# Fitting a minibinder to a YwqK family antitoxin

The site on this YwqK family antitoxin from Vitreoscilla is chemically mixed. Aromatic and aliphatic side chains lie across its strands and loops, interspersed with amides and acids, while a helical stretch alongside carries further negative charge. A binder has to cover greasy surface without stranding the polar groups beside it, and here a 70-residue minibinder takes on that job.

Target sequence: MKMWMVAACVALGLAACGTSGGGLRNDAYKQITEKKEEVVAHFNVEGALAANKVATGFYRKLLGKTADGGFVVQDFYSRNDVKQSDPFIISNESGLKAFTNQYTQGELFLYYANGAKLEHSVYEKGLLVSTSTAYYPSGTVFQTNQFENGKLNGRSQFYHPDGKLAANLEYVDGVLVNAEGWSSDGQSVSATNINTLLQQLQGYDDANMQELRRLAQ

Starting binder: MRVRSATILDSERRDGRLYARVRLRLEDGSTREVEAELHRLSRDDASGAYRVIMQDDNGSLVAVQVALPR

Co-folded model of the target and the binder:
């Protein structure tokens, strides 16, 4: 019981995005009705389409088609063939050769080349919905966002690299309506310093991308 | 300031970071152009999940979701 509760608390950062199969959580691989396996695209590490394999980059496998004509794909790191994504659905052929979520349907799980979670997100007709989670390469949560119809709506949070809460933000229809922040020692950050804190926290996007490139070498 | 929405006018990448001129539409009906760094909300989201975070002239925090064209 005690160990289960601890695992559940950690798993809430990992699996809470996909609690139950209710709503938008699905297993894209199980939706294949017509199997077809082939590599359909190569991308550099920034997501730009490439004509050929890029050593520090990704490739996309088509795994099959769904009953309603969707495409089930999975992305892999070119260097070592480790998954960069779980299987996911692209609803339109135009999305196969683009590193874009415009046609993504359902859950998307992305990974660093060391197997750590990079991001979990949910799409309805190419629009972000529900809660997304981004992670540090260490595996701890970096950022969460709540979406309705592709717009930030509800709570967004940042976390320090040590796992402590760094910021609470509240959004209505894509516009910030409230913010509060804490330094890594847990002390509240003043209104005059919160922008500086948020700029520092958002700087971790670039640091995490640099580490992604390093791990994909 | 009280922002209602924002539109990207143009953008450029500088040293791996993305910057944009952004038109803010304020609740009073006026508009204002600012330069700001764009921060992604999803790794590969073409649906427009970027965010701008800045301070206004009074030091108050402003943040708004924006979309890259296409």
């Amino acid at each position: 019981m005690k160990m289960w509760m601890v695992a559940a608390c950690v798993a809430l950062g990992l699996a809470a995005c996909g609690t139950s199969g209710g709503g938008l959580r699905n297993d894209a691989y199980k939706q294949i009705t017509e199997k077809k396996e082939e590599v359909v695209a190569h991308f550099n590490v920034e997501g730009a389409l490439a004509a050929n394999k890029v050593a520090t980059g990704f490739y996309r496998k088509l795994l099959g088609k769904t009953a309603d004509g969707g495409f089930v794909v999975q992305d892999f790191y070119s260097r070592n063939d480790v998954k960069q994504s779980d299987p996911f659905i692209i609803s339109n052929e135009s999305g196969l050769k683009a590193f874009t979520n415009q046609y993504t349907q359902g859950e998307l799980f992305l990974y660093y080349a060391n197997g750590a979670k990079l991001e979990h997100s949910v799409y309805e007709k190419g629009l972000l919905v529900s809660t997304s989670t981004a992670y540090y390469p260490s595996g701890t949560v970096f950022q969460t966002n709540q979406f309705e119809n592709g717009k930030l709506n509800g709570r967004s949070q940042f976390y320090h690299p040590d796992g402590k809460l760094a910021a609470n933000l509240e959004y209505v229809d894509g516009v910030l309506v409230n913010a509060e922040g804490w330094s890594s020692d847990g002390q509240s950050v003043s209104a005059t310093n919160i922008n500086t804190l948020l700029q520092q926290l958002q700087g971790y996007d670039d640091a995490n991308m640099q580490e992604l490139r390093r791990l994909a070498q | 300031m009280r922002v209602r929405s924002a539109t990207i006018l143009d953008s450029e990448r500088r040293d791996g970071r993305l910057y944009a001129r952004v038109r803010l539409r304020l609740e009073d009906g006026s508009t204002r152009e600012v330069e700001a760094e764009l921060h992604r909300l999803s790794r590969d989201d073409a649906s427009g999940a970027y965010r701008v975070i800045m301070q206004d002239d009074n030091g108050s925090l402003v943040a708004v979701q924006v979309a890259l064209p296409r």

All structures and outcomes here are computed rather than measured, with each sequence change judged by how a prediction model rates the interface.

In the starting model, the binder's fourth and fifth strands lie against the target's strands and helical face, and the backbones of binder A63 and Q65 pair with target L176 and G174. The binder loop carrying H39, L41, R43 and D44 reaches across the site. Each round makes substitutions in the running best, which at first is this starting design.

## Round 1: E37→F and R40→F

Binder E37 and R40 both become phenylalanine, and computed binding goes down sharply. E37, on the third strand, sits near the like-charged target D206, while R40, in the loop, only grazes target D205 and M209. The variant has no reliable docked position, so there are no new contacts to read. Aromatic rings may be poor company for this acidic patch, but the blame cannot be divided between them. The starting design stays.

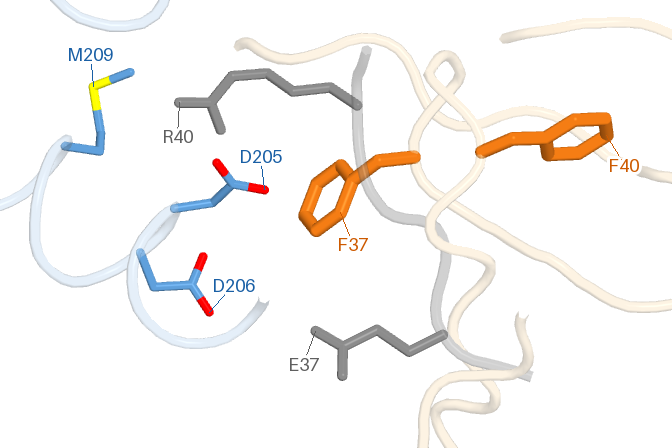
E37→F and R40→F near target D205, D206 and M209, with the variant laid onto the earlier pose, old side chains gray, new ones orange and target residues blue. These views use one predicted model apiece and draw its polar contacts as dashes; some don't hold up in repeat predictions, and the text doesn't count them.

## Round 2: L41→W

With tryptophan in place of binder L41, computed binding falls steeply. The leucine rests against target F147 and L152, a good hydrophobic match, whereas the tryptophan variant cannot be placed with confidence. The indole is plausibly too bulky for that spot, and leucine is kept.

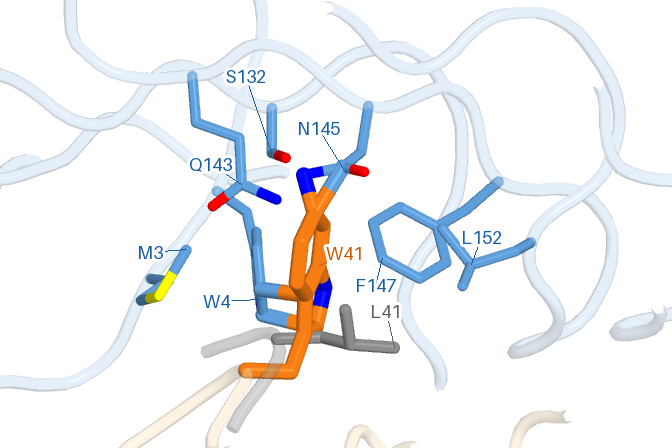
L41→W with target S132, Q143, N145, F147 and L152 among the surrounding residues.

## Round 3: R43→F

Putting phenylalanine at binder position 43 brings a large drop in computed binding. R43 lies along target F99, L110, L118 and L212 and hydrogen-bonds to the backbone of target V45, while its own backbone bonds to target E119. F43 finds no lasting partner, the binder shifts, and its I53 leaves target Q202. The hydrophobic neighbors notwithstanding, this position seems to need arginine's reach and polar tip. R43 stays.

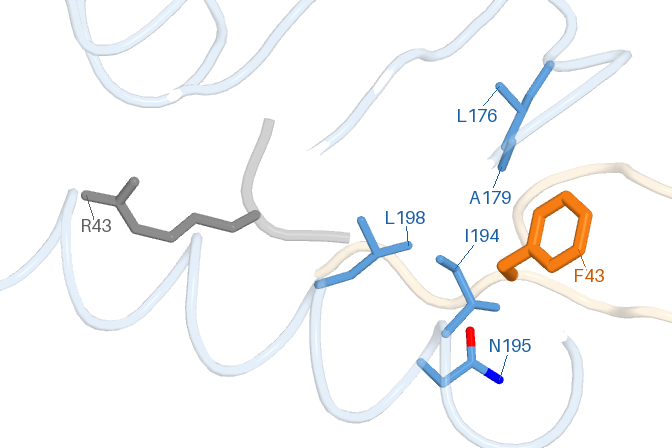
R43→F, with the old binder laid onto the new pose and target L176, A179, I194, N195 and L198 drawn.

## Round 4: H39→Q and M54→V

Computed binding goes down when binder H39 becomes glutamine and M54 becomes valine. The loop histidine both touches and hydrogen-bonds to target Q202, and glutamine keeps only the touch. On the fourth strand, M54 brushes target N195 and Q199, but the shorter valine makes no consistent contact.

Binder Q55 gains a bond to the target T192 backbone, while R43 loses its bond to target V45 and I53 its contact with Q202. A looser hold around Q202 could explain the decline, though neither substitution is tested alone. Both are discarded.

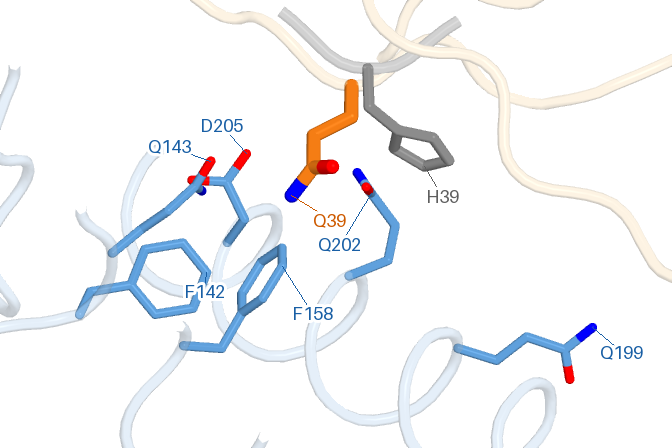
H39→Q near target Q199, Q202 and D205, with F142, Q143 and F158 also drawn.

## Round 5: A63→S

Serine replaces binder A63, and computed binding goes down a long way. This fifth-strand alanine sits against target Y171 and L176 and pairs with the L176 backbone. The serine variant yields no trustworthy pose, so the contacts cannot say why one added hydroxyl costs so much in this sequence. The starting design remains the running best.

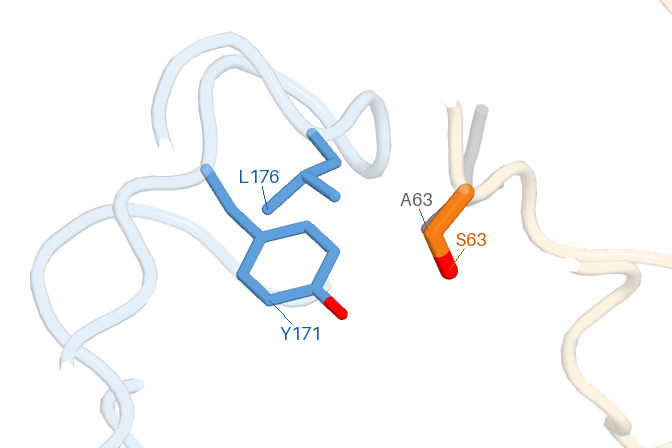
A63→S beside target Y171 and L176.

## Round 6: R40→Q

Glutamine at binder position 40 sends computed binding far down. Arginine's light contact with target D205 and M209 gives way to a glancing one with target M5 as the binder moves. Binder R43 also lets go of target V45 and F99. I would infer that a positive charge near the acidic helix helps orient the binder, more than its sparse contacts suggest. R40 is retained.

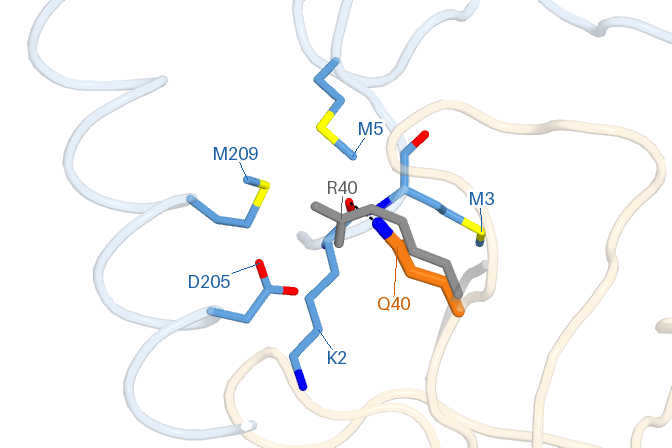
R40→Q with target K2, M3, M5, D205 and M209.

## Round 7: T7→D and D44→F

Binder T7 becomes aspartate and D44 becomes phenylalanine, and computed binding goes up. Position 7, on the first strand, has no persistent contact with the target before or after. D44 lies against target F99, T100 and N101, whereas F44 settles among target F58, F99, L118, M209 and L212, a hydrophobic cluster well suited to a ring.

Binder R43 rearranges too, giving up target V45, F99 and L110 for a salt bridge with E119 and a hydrogen bond to Q143. The visible changes center on the loop, but an indirect effect of D7 cannot be excluded, so the credit belongs to the pair. This variant becomes the running best.

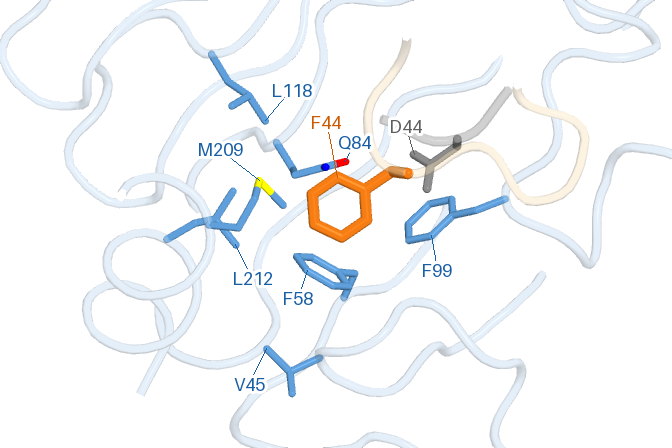
D44→F among target F58, F99, L118, M209 and L212.

## Round 8: R40→F

Changing binder R40 to phenylalanine lowers computed binding greatly. In the running best, this arginine forms a salt bridge with target D205. The ring makes no stable contact in its place, and binder R43 loses its salt bridge to target E119 and its bond to Q143. Since glutamine also fares badly here, the missing charge is a likelier cause than the ring's shape. Arginine stays.

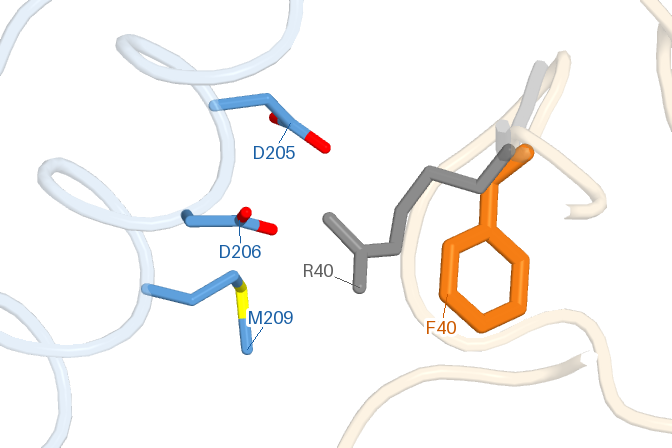
R40→F next to target D205, D206 and M209.

## Round 9: E37→R

Binder E37 is switched to arginine, and computed binding is essentially unchanged. The repulsion with target D206 turns into a salt bridge, and binder S42 picks up hydrogen bonds to target E119 and Y123. Meanwhile R43 gains contact with target L118 but loses E119 and Q143. The gains and losses may cancel, or the charge pair may simply be worth little. The running best keeps E37.

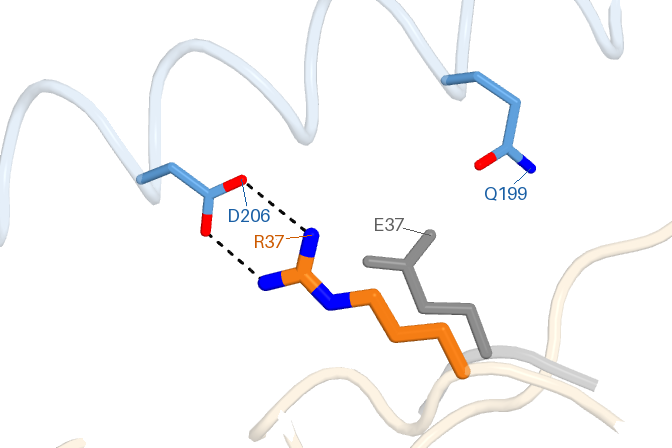
E37→R with target Q199 and D206.

## Round 10: A63→S

Serine goes into binder position 63, now alongside D7 and F44, and computed binding rises. It preserves alanine's contacts with target Y171 and L176, including the backbone pairing, and adds a hydrogen bond to Y171. Binder R51 gains bonds to target Q143 and S156, and the I53 backbone bonds to target Q199, although R43 releases Q143.

The same substitution is very costly in round 5, so its value depends on the rest of the sequence. Perhaps the hydroxyl pays off only when the binder is already seated so that it meets the tyrosine. S63 joins the running best.

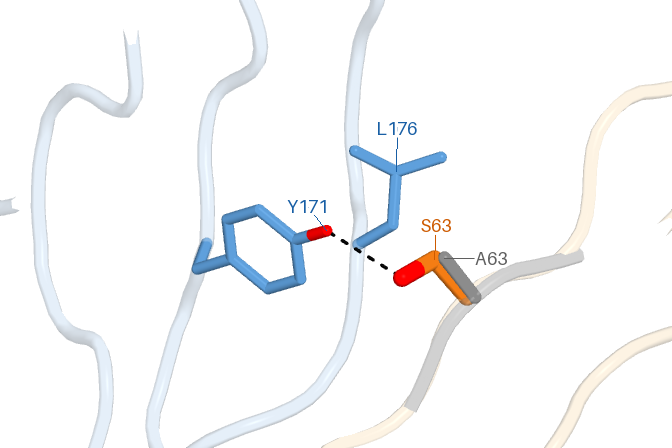
A63→S against target Y171 and L176.

## Round 11: F44→E

Computed binding holds about level with glutamate in place of binder F44. The side chain leaves the hydrophobic cluster for target T100 and N101, bonding to the N101 backbone. Binder R43 gives up its salt bridges to target E119 and D205 and returns to V45 and L110, while R40 gains contact with target M209. The loop apparently has a comparable alternative arrangement, which argues against the ring being essential. F44 is carried on.

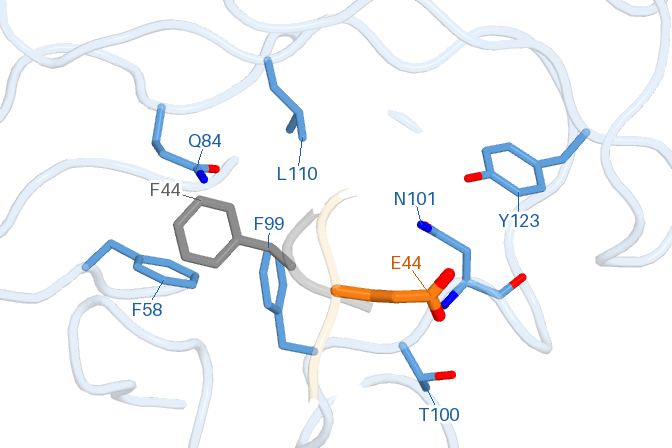
F44→E with target F58, F99, T100 and N101 among the residues drawn.

## Round 12: R51→Q and Q65→R

When binder R51 becomes glutamine and Q65 becomes arginine, computed binding drops heavily. From the fourth strand, R51 hydrogen-bonds to target Q143, N145, S156 and Y171 and leans on F158, whereas Q51 merely rests against target L152. On the fifth strand, Q65 fits against target K151, L152 and G174 and bonds to the backbone at G150, L152 and G174. R65 keeps only the G150 bond.

Binder F44 also loses target F58, L118 and M209, and new contacts around target Q199 and Q202 do not compensate. Each substitution dismantles a polar network, so either could be responsible. Neither is kept.

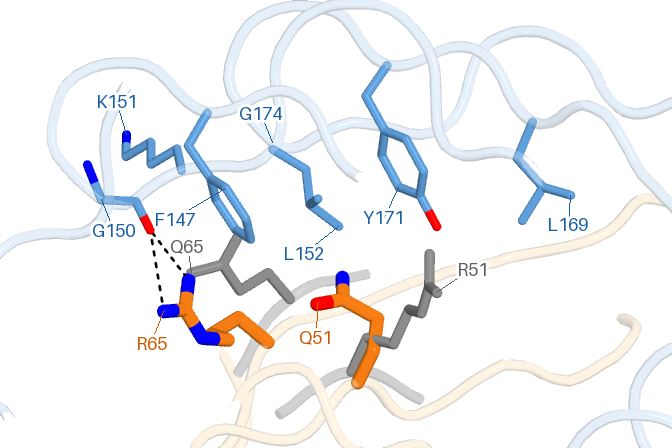
R51→Q and Q65→R near target G150, K151, L152, Y171 and G174.

## Round 13: F44→K and L61→V

Lysine at binder position 44 and valine at 61 leave computed binding much as it is. K44 moves to a different patch, lying along target F88, F99, L108 and L110, forming a salt bridge with D75 and bonding to Q84, though it also nears the like-charged target R60. Binder D45 and S47 lose their bonds to target N101 and T100.

On the fifth strand, V61 keeps leucine's contacts with target L176 and N195 and trades L198 for I194. Both substitutions look tolerated, unless one masks the other, and the running best stands.

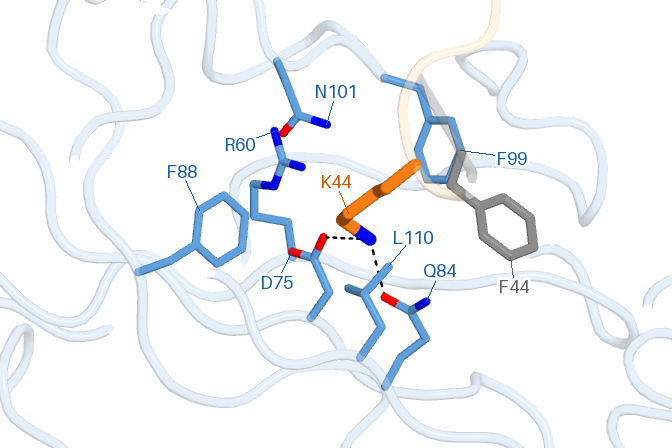
F44→K with target R60, D75, Q84, F88, F99, N101 and L110.

## Round 14: A46→F and S63→A

Binder A46 becomes phenylalanine while S63 returns to alanine, and computed binding goes down markedly. A46, in the loop, pairs its backbone with target F99. F46 touches target E46, G47 and F99 but lacks that pairing. A63 keeps its place against target Y171 and L176 without the hydrogen bond to Y171.

Binder R43, D45 and R51 also lose polar links to target E119, N101 and Q143, respectively. Undoing round 10 presumably accounts for part of the fall, and the bulky ring may add to it by displacing the loop. Both substitutions are dropped.

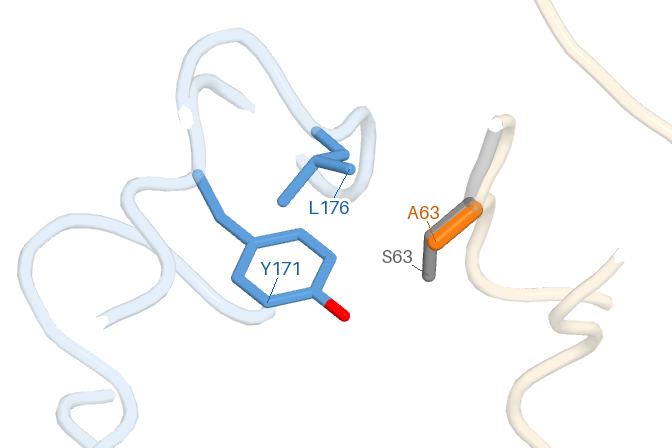
S63→A beside target Y171 and L176.

## Round 15: F44→R

Arginine replaces binder F44 with no real change in computed binding. Much like lysine, it exchanges the phenylalanine's cluster for target F88, F99, N101, L108 and L110, and forms a salt bridge with D75 close to target R60. Binder D45, A46 and S47 lose their hydrogen bonds to the target loop, while S42 gains one to target Y123. Position 44 seems to offer different partners to different side chains. The running best keeps F44.

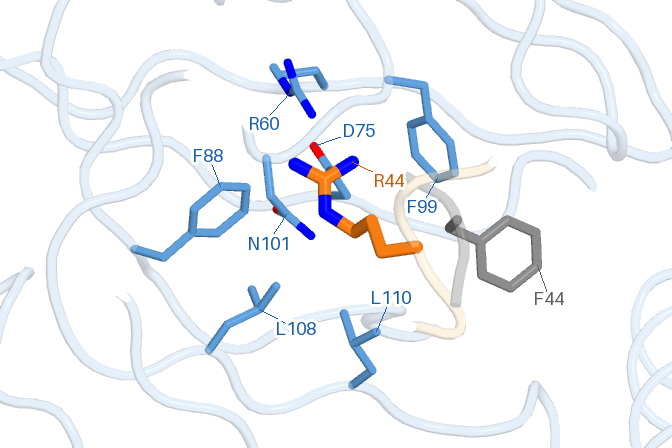
F44→R with target R60, D75, F88, F99, N101, L108 and L110.

## What this target wants from a binder

The best design overall is the one from round 10, carrying T7→D, D44→F and A63→S. Its computed binding is above that of the start, and its interface is predicted with confidence.

Final binder: MRVRSADILDSERRDGRLYARVRLRLEDGSTREVEAELHRLSRFDASGAYRVIMQDDNGSLVSVQVALPR

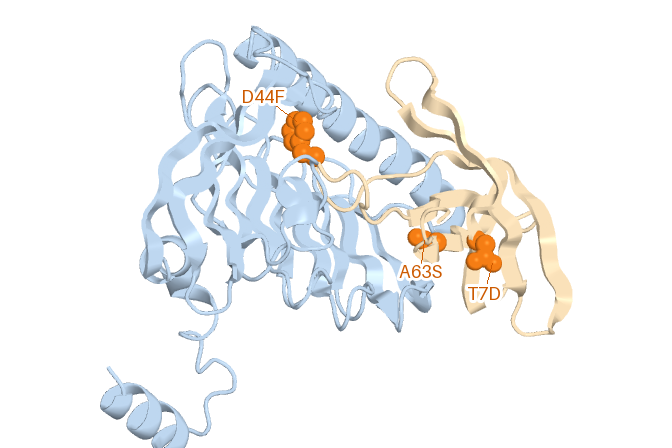
The whole final complex, with the target pale blue, the binder pale orange and the side chains that differ from the start as orange spheres.

The predictions favor a fifth strand whose backbone pairs with target L176 and G174. A small residue at binder position 63 fits there, with serine preferred once D7 and F44 are present and strongly disfavored in the starting sequence. Binder R51 and Q65 supply extensive hydrogen bonding and are best kept, as is H39 against target Q202, though these were only changed in paired substitutions. Aliphatic side chains at binder positions 53 and 61 cover the target helix around L198.

In the loop, the predictions favor arginines at binder positions 40 and 43, facing target D205 and E119, and a medium-sized hydrophobe at 41 against target F147 and L152. Avoid a neutral residue at 40, phenylalanine at 43, tryptophan at 41 and, less certainly, bulk at 46, where the backbone pairs with target F99.

There is more freedom at binder position 44, where phenylalanine, glutamate, arginine and lysine (the last tested with V61) give similar computed binding, and at 37, where either charge serves. A new salt bridge or hydrophobic contact is not enough by itself to raise predicted binding, so check what each substitution does to the neighboring contacts.